The target is Protein cef: MKRKIVQNCTNDEFEDVLFDPNLVVVQKEHTSKFTHLTSVYVYEKVGDKQPIYGVFREITEDGTTYWKEIY

The starting antibody Fv, numbered sequentially along each chain: VH: QVQLQQSGPRLVRPSQTLSLTCAISGDSISSYGSEWSWIRQSPSRGLEWLGRTDSRRPWLDDYAVSVKSRITVNPDTSRNQFTLQLNSVTPEDTALYYCARVVVSYGSHKFYIDYWGQGTLVTVSS VL: QSALTQPASVSGSPGQSITISCTGTSSDIGGYNFVSWYQQHPDKAPKVLLYEFNKRLSGVSSRFSGSKSGNTASLTISGLQAEDQADYHCSSLTIYGDVVFGGGTKLTVL

Modelled complex:
């Protein structure tokens, strides 16, 4: 049984998930002096306590990175 | 500055439960980008990660395969602390136990353990 | 049976350079760049030196450097000093989210 799988993702993949009207998502934002992180958690059903995956965008002074976590 | 202060017994009998507490000051257990772990060290096995809690994302709580059937790591956000419970101990569990803050960022490729508790030498003996 | 393999000991003279290896698998060292190195003096908790296999933490001397090739990461200490005598540990965050360590290397400065 896998605990978590981390993969690279593209900007287009991130936006496809964020803006897909058929997905059950929770979007969270975190901003600090040096970092802006957008977390998009995808759930199988409304009301589920655990997401099935997430896509992330982190913006720093060094650039923007994207990744995906499969739960 | 961040400090991790450990407490708990130093002598535990075989088959009993080892319980340790880690109190956090200078940071929040719910802080972003951090996970909270228990790690032990023995001459025979070196450093060994035991498990983690991520109080903001509890589905990411996880334990090392070697202890998974016997371990619980519990956050207590109201007291800004987390605990280790290791059941059914044997002399093989004798070790120096540390709590630790782990910085993890997959986007920035950060992974390191920057603050450690003072350590608790636990002896499991009859 | 540590997940990552390090030499048990290495030694060098003041002013010399030494290298400590850390070998794992495609699931850890060879998976991501999540490799960190720690210095541990007697009776002290470990102190992180490097992350992302070659990035120094603030305040860490430039005498400490790192590299990685395939499933092996390396820590190099140049200009050895007496205070470098310590245990050194490598660690990796695996592709499954586990934290694994090497068995540790005792560095003796002669």
């Amino acid at each position: 049984m896998k605990r978590k799988i981390v993969q690279n993702c593209t900007n287009d993949e991130f936006e496809d998930v964020l803006f897909d009207p058929n997905l059950v998502v929770v979007q969270k934002e975190h901003t600090s002096k040096f970092t802006h992180l957008t977390s998009v958690y995808v759930y199988e059903k409304v009301g589920d306590k655990q997401p099935i995956y997430g896509v992330f965008r982190e913006i720093t002074e060094d650039g923007t990175t994207y990744w995906k976590e499969i739960y | 500055q961040v400090q991790l202060q450990q407490s708990g017994p130093r002598l535990v009998r075989p088959s009993q439960t080892l319980s340790l507490t880690c109190a956090i000051s200078g940071d929040s257990i719910s802080s972003y980008g951090s996970e909270w772990s228990w790690i032990r060290q023995s001459p025979s096995r070196g450093l060994e990660w035991l498990g983690r809690t991520d109080s903001r994302r509890p589905w990411l709580d996880d334990y090392a395969v070697s202890v998974k059937s016997r371990i619980t790591v519990n956050p207590d956000t109201s007291r800004n602390q987390f605990t280790l419970q290791l059941n059914s101990v044997t002399p093989e569990d004798t070790a120096l136990y540390y709590c630790a803050r782990v910085v993890v960022s997959y986007g920035s490729h950060k992974f390191y353990i920057d603050y450690w508790g003072q350590g608790t030498l636990v002896t499991v003996s009859s | 049976q540590s997940a990552l393999t390090q030499p048990a000991s290495v030694s060098g003279s003041p002013g010399q350079s030494i290298t400590i290896s850390c070998t794992g698998t495609s699931s850890d060292i060879g998976g991501y760049n999540f490799v960190s190195w720690y210095q541990q003096h007697p009776d002290k908790a470990p102190k992180v030196l490097l992350y992302e296999f070659n990035k120094r933490l603030s305040g860490v001397s430039s005498r400490f450097s790192g590299s990685k090739s395939g499933n092996t990461a390396s820590l190099t200490i140049s200009g050895l000093q007496a205070e470098d005598q310590a245990d050194y540990h490598c660690s990796s965050l695996t592709i499954y989210g586990d934290v694994v360590f090497g068995g540790g290397t005792k560095l003796t400065v002669l």

All structures and binding effects described here are computed, and none has been measured in a laboratory.

## Mutant 1

VH p.Arg57Phe replaces a CDR-H2 arginine that lies against target Tyr41 and forms a salt bridge with target Glu69. The mutant ranks worse than the starting design and cannot be placed reliably on the target. Phenylalanine cannot pair with a carboxylate, so the lost charge is a likely cause.

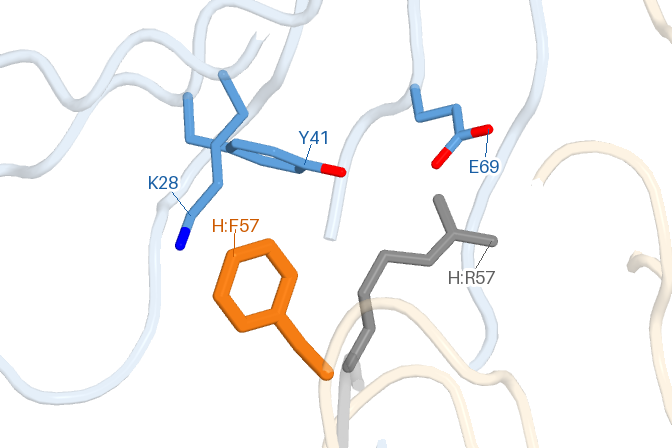
VH p.Arg57Phe, with the old side chain gray, the new one orange, and target Lys28, Tyr41 and Glu69 blue. These views use one predicted model apiece and draw its polar contacts as dashes; the text goes by what most predictions agree on, which may be fewer bonds.

## Mutant 2

VH p.Tyr32Phe/VH p.Phe111Tyr/VL p.Tyr96Phe exchanges three aromatics. VH Tyr32 rests on target His30 and Leu37, VH Phe111 has no persistent target contact, and VL Tyr96 grazes target Arg3 and Lys4. Predicted binding is improved, making this the running best.

VH Phe32 keeps the same partners, VH Tyr111 stays unengaged, and VL Phe96 meets target Lys2. The pose shifts: VH Glu35 pairs with target Arg3, which also approaches the like-charged VH Arg52 and Arg57, while VH Leu60 and Tyr106 leave target Lys4. No single substitution can take the credit.

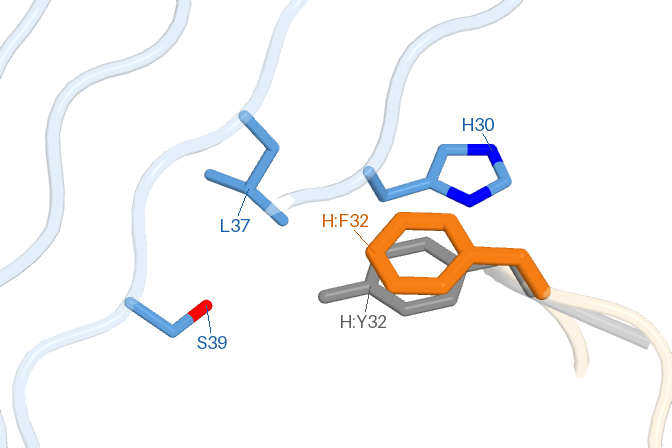
VH p.Tyr32Phe beside target His30, Leu37 and Ser39.

## Mutant 3

VH p.Gly107Glu/VL p.Phe96Ile/VL p.Gly97Tyr alters both CDR3 loops. The VH Gly107 backbone hydrogen-bonds to target Thr65, VL Phe96 contacts target Lys2, and VL Gly97 brushes target Arg3. This combination ranks far worse, and no dependable pose emerges. Replacing either glycine could crowd the interface or strain its loop.

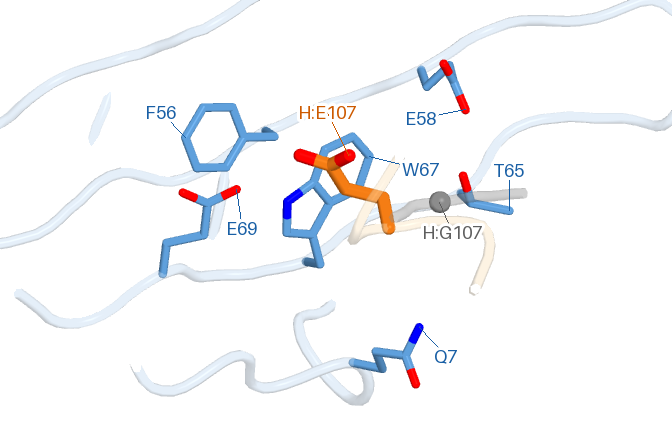
VH p.Gly107Glu overlaid on the earlier pose, near target Glu58, Thr65 and Trp67.

## Mutant 4

VH p.Arg57Phe/VH p.Gly107Arg removes the arginine bonded to target Tyr41 and Glu69 and the glycine bonded to target Thr65. Predicted binding is sharply reduced, and the geometry is uncertain. Net charge is preserved, but an arginine on another loop probably cannot replace the original salt bridge, and may not fit.

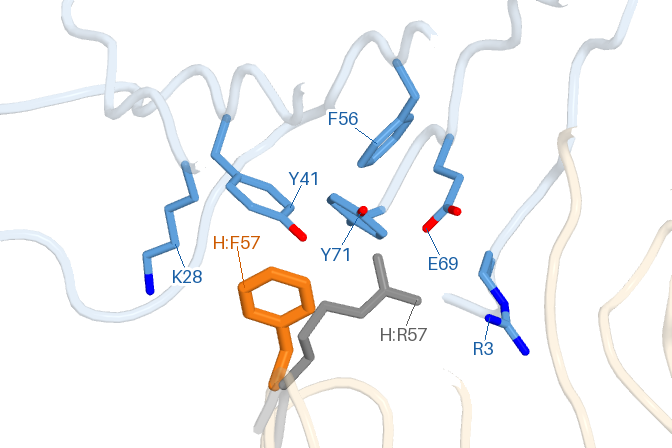
VH p.Arg57Phe overlaid on the earlier pose, near target Arg3, Tyr41 and Glu69.

## Mutant 5

VL p.Ile95Gln puts an amide in place of a CDR-L3 isoleucine that skims target Arg3 and Lys4. Predicted binding is essentially unchanged, so isoleucine stays. Glutamine makes only glancing contact with those residues and target Ile5, suggesting that neither side chain contributes much in this pose.

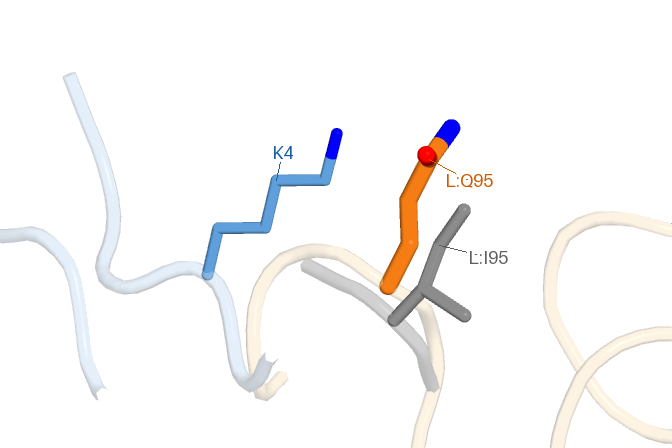
VL p.Ile95Gln beside target Lys4.

## Mutant 6

In CDR-H1, VH p.Phe32Asp swaps the ring lying on target His30 and Leu37 for a small acid. The mutant ranks about level with the running best and is not kept. Aspartate loses target Leu37 but still touches His30 and now hydrogen-bonds to it, which plausibly offsets the lost hydrophobic contact.

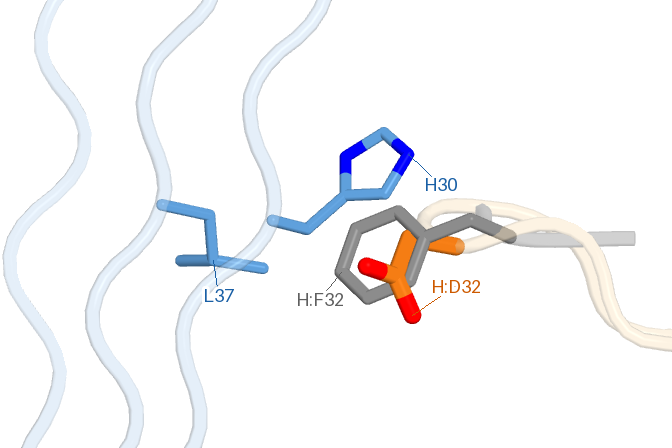
VH p.Phe32Asp with target His30 and Leu37.

## Mutant 7

VL p.Phe34His/VL p.Leu93Met changes a ring that sits against target Gln7 and a leucine just reaching target Ile5. There is little effect on predicted binding, and the running best stands.

Neither new residue holds a target contact. In a shifted pose, VH Arg52 and the VH Leu60 backbone engage target Arg3 as VH Tyr106 releases it, so gains and losses may cancel.

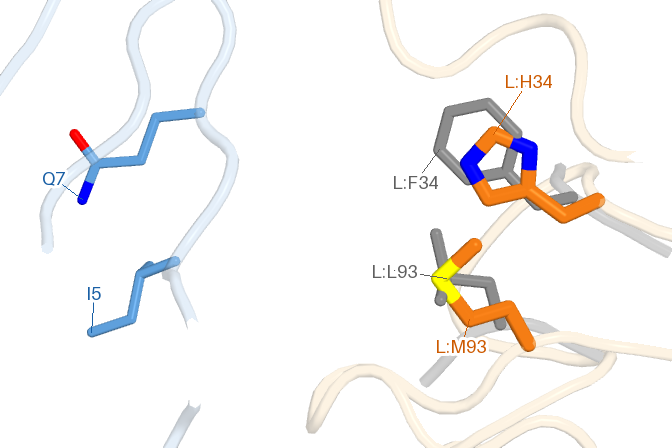
VL p.Phe34His/VL p.Leu93Met with target Ile5 and Gln7.

## Mutant 8

Next comes VH p.Tyr106Lys/VH p.Gly107Thr/VL p.Ile95Leu. VH Tyr106 contacts target Arg3, Ile5, Trp67 and Glu69, with hydrogen bonds to Arg3 and, through its backbone, target Gln7. VH Gly107 bonds to target Thr65, and VL Ile95 grazes target Arg3 and Lys4.

Together they are predicted to diminish binding greatly, leaving no trustworthy pose. Lysine lacks tyrosine's broad face and threonine restricts the backbone, so the CDR-H3 pair is the likelier cause.

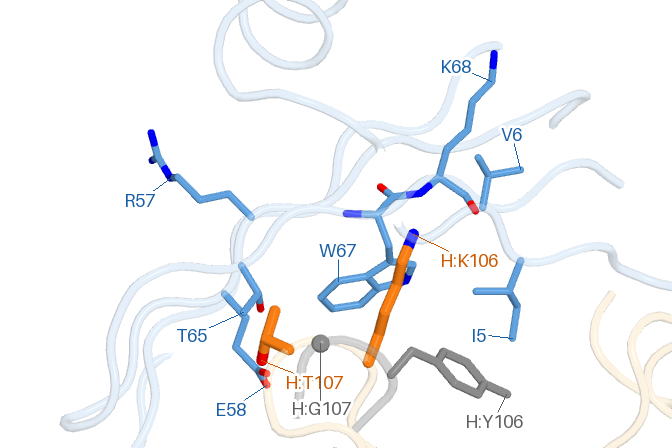
VH p.Tyr106Lys/VH p.Gly107Thr overlaid on the earlier pose, near target Ile5, Thr65 and Trp67.

## Mutant 9

VH p.Tyr106Ile/VH p.Gly107Arg/VH p.Ile113Gly changes the same pair beside target Trp67 and Thr65, plus an isoleucine without a regular target partner. The result ranks far worse, with its placement unresolved. Losing the ring and enlarging the glycine may spoil the fit, while VH Gly113 could loosen the loop's base.

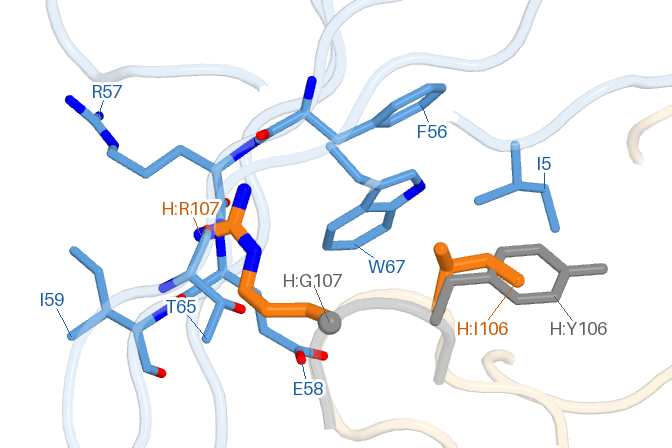
VH p.Tyr106Ile/VH p.Gly107Arg overlaid on the earlier pose, near target Ile5, Glu58, Thr65 and Trp67.

## Mutant 10

VL p.Phe96Tyr restores the original hydroxyl to the ring touching target Lys2. It is predicted to boost binding and is carried forward.

The ring keeps its partner, VH Tyr106 and VL Tyr32 gain contact with target Val6, and VL Tyr32 bonds to that residue's backbone. Target Arg3 loses its salt bridge to VH Glu35 but also moves clear of VH Arg52 and Arg57. The benefit may therefore be indirect, through closer packing and less repulsion.

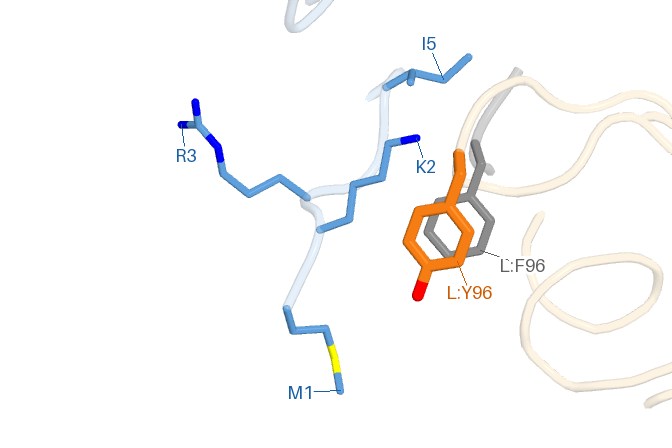
VL p.Phe96Tyr with target Met1, Lys2, Arg3 and Ile5.

## Mutant 11

VH p.Ser105Asn/VL p.Gly31Glu lengthens two residues that only brush target Glu58 and Lys4, respectively. The mutant ranks better and becomes the running best.

VH Asn105 hydrogen-bonds to target Glu58, and VL Glu31 forms a salt bridge with target Lys4. Elsewhere, VH Arg57 bonds to target Tyr71 and VL Leu93 settles against target Ile5, although VH Tyr106 leaves target Trp67, and hydrogen bonds from VH Ser108 to target Glu58 and VL Tyr32 to target Ile5 disappear. Reaching complementary polar partners probably helps, but the two contributions cannot be separated.

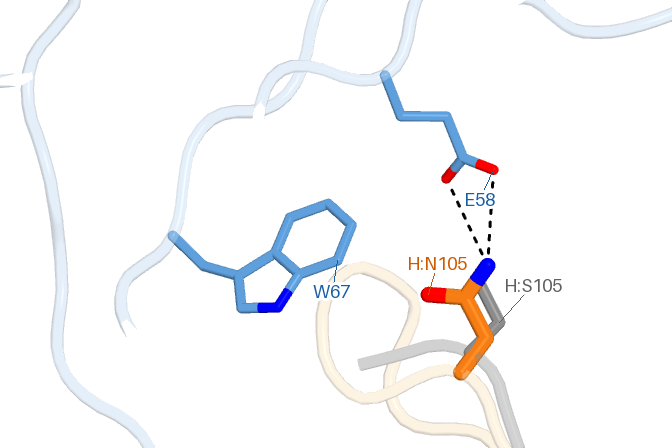
VH p.Ser105Asn with target Glu58 and Trp67.

## Mutant 12

VH p.Trp59Val shrinks the CDR-H2 residue that spans target Tyr41, Gln50, Pro51 and Tyr71. Predicted binding is greatly reduced, and the complex has no well-defined arrangement. Valine is presumably too small to cover the aromatic and proline surfaces that suit an indole.

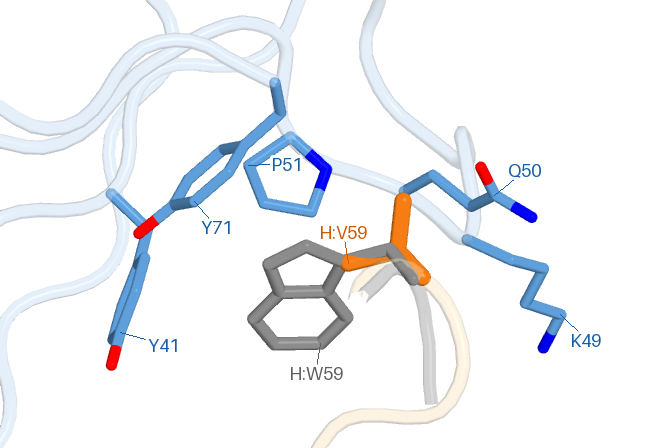
VH p.Trp59Val overlaid on the earlier pose, near target Tyr41, Gln50, Pro51 and Tyr71.

## Mutant 13

VL p.Tyr32Leu replaces the CDR-L1 tyrosine that leans on target Val6 and hydrogen-bonds to its backbone. This one ranks worse. Leucine makes no lasting target contact, and VH Arg57 loses its bond to target Tyr71. Hydrophobicity alone seems insufficient without tyrosine's reach and hydroxyl.

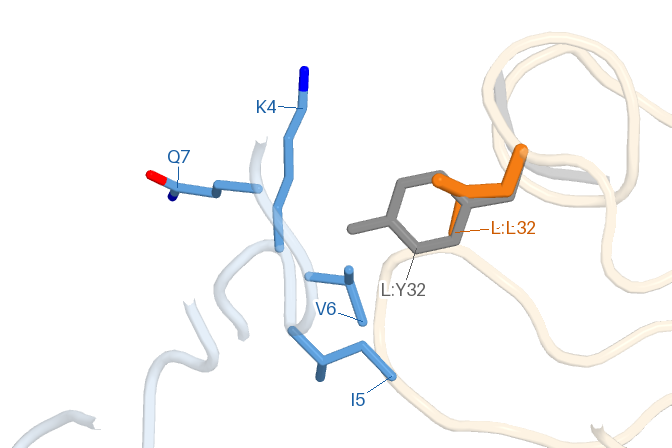
VL p.Tyr32Leu with target Lys4, Ile5, Val6 and Gln7.

## Mutant 14

VH p.Gly107Met adds a long side chain where glycine now lightly touches target Thr65 and Trp67. The substitution is predicted to diminish binding severely, and new contacts cannot be assigned with confidence. Here the position is changed alone, and a need for little bulk or a flexible backbone would also fit the mutants carrying glutamate, arginine or threonine there.

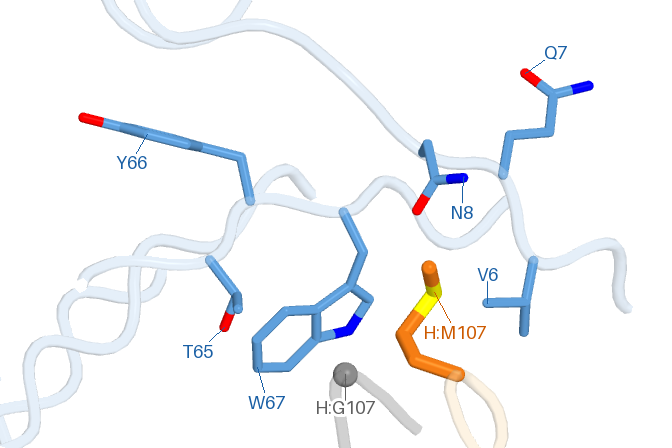
VH p.Gly107Met near target Gln7, Thr65 and Trp67.

## Mutant 15

VH p.Tyr111Ile/VL p.Val99Tyr changes two CDR3 residues, neither in regular contact with the target. Predicted binding is reduced. Both replacements remain unengaged, while VH Tyr106 regains target Trp67 and VL Leu93 loses target Ile5. These contacts do not readily explain the decline.

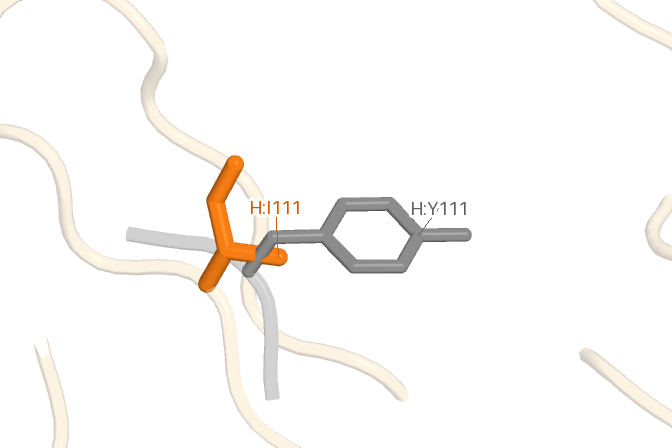
VH p.Tyr111Ile, with no target residue near enough to draw.

## Mutant 16

VH p.Phe32Tyr/VH p.Arg57Phe alters the ring on target His30 and Leu37 and the arginine bonded to target Tyr41, Tyr71 and Glu69. Against the running best, it ranks far worse. VH Tyr32 retains only target His30, and VH Phe57 merely grazes target Lys28 and Tyr41. Losing the arginine's polar network probably dominates, since that substitution also ranks worse alone.

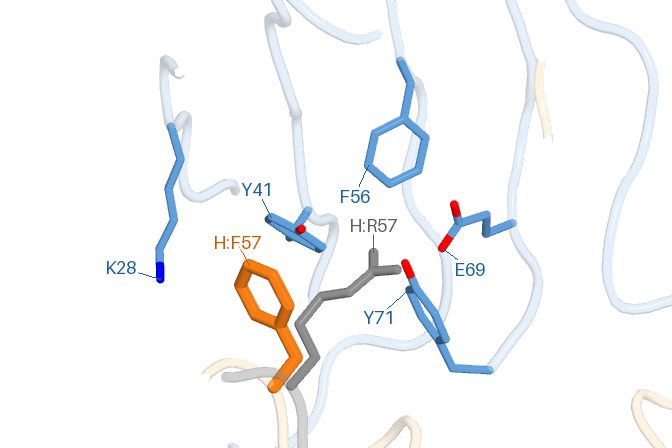
VH p.Arg57Phe with target Lys28, Tyr41, Glu69 and Tyr71.

## What the predictions favor

The overall best is mutant 11, which has a confidently modelled interface and ranks far better than the start. Its net substitutions are VH p.Tyr32Phe/VH p.Ser105Asn/VH p.Phe111Tyr/VL p.Gly31Glu.

Its sequence: VH: QVQLQQSGPRLVRPSQTLSLTCAISGDSISSFGSEWSWIRQSPSRGLEWLGRTDSRRPWLDDYAVSVKSRITVNPDTSRNQFTLQLNSVTPEDTALYYCARVVVNYGSHKYYIDYWGQGTLVTVSS VL: QSALTQPASVSGSPGQSITISCTGTSSDIGEYNFVSWYQQHPDKAPKVLLYEFNKRLSGVSSRFSGSKSGNTASLTISGLQAEDQADYHCSSLTIYGDVVFGGGTKLTVL

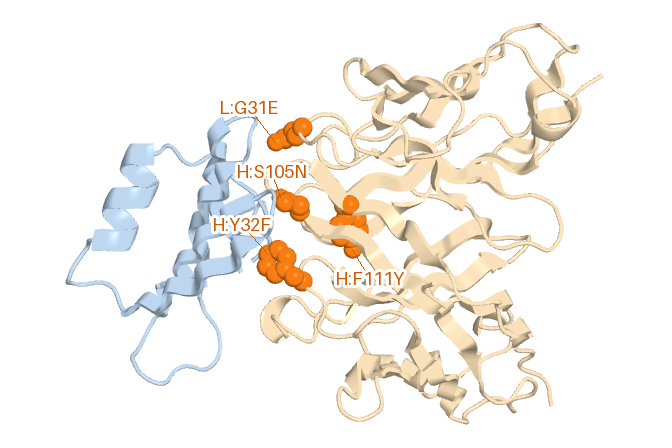
The final complex, with the target pale blue, the binder pale orange, and side chains that differ from the start as orange spheres.

Single substitutions give the clearest preferences. The predictions favor VH Arg57 for polar bonds to target Glu69, Tyr41 and Tyr71, and the broad ring of VH Trp59 over target Tyr41, Gln50, Pro51 and Tyr71. They also favor VH Gly107 beside target Thr65, and VL Tyr32 for both packing and hydrogen bonding at target Val6.

Combined substitutions give weaker support for an aromatic at VH 106, a hydrogen-bond donor at VH 105 facing target Glu58, and an acid at VL 31 facing target Lys4. Along that same basic N-terminus, VL Asp98 pairs with target Lys2, and tyrosine outranks phenylalanine at VL 96. VH 32 tolerates aspartate and VL 95 glutamine, at least in an earlier running best.

The predictions argue against adding a side chain at VH 107, shrinking the central aromatics, trading VH Arg57 for a hydrophobic ring, or assuming that residues without target contacts are free to change.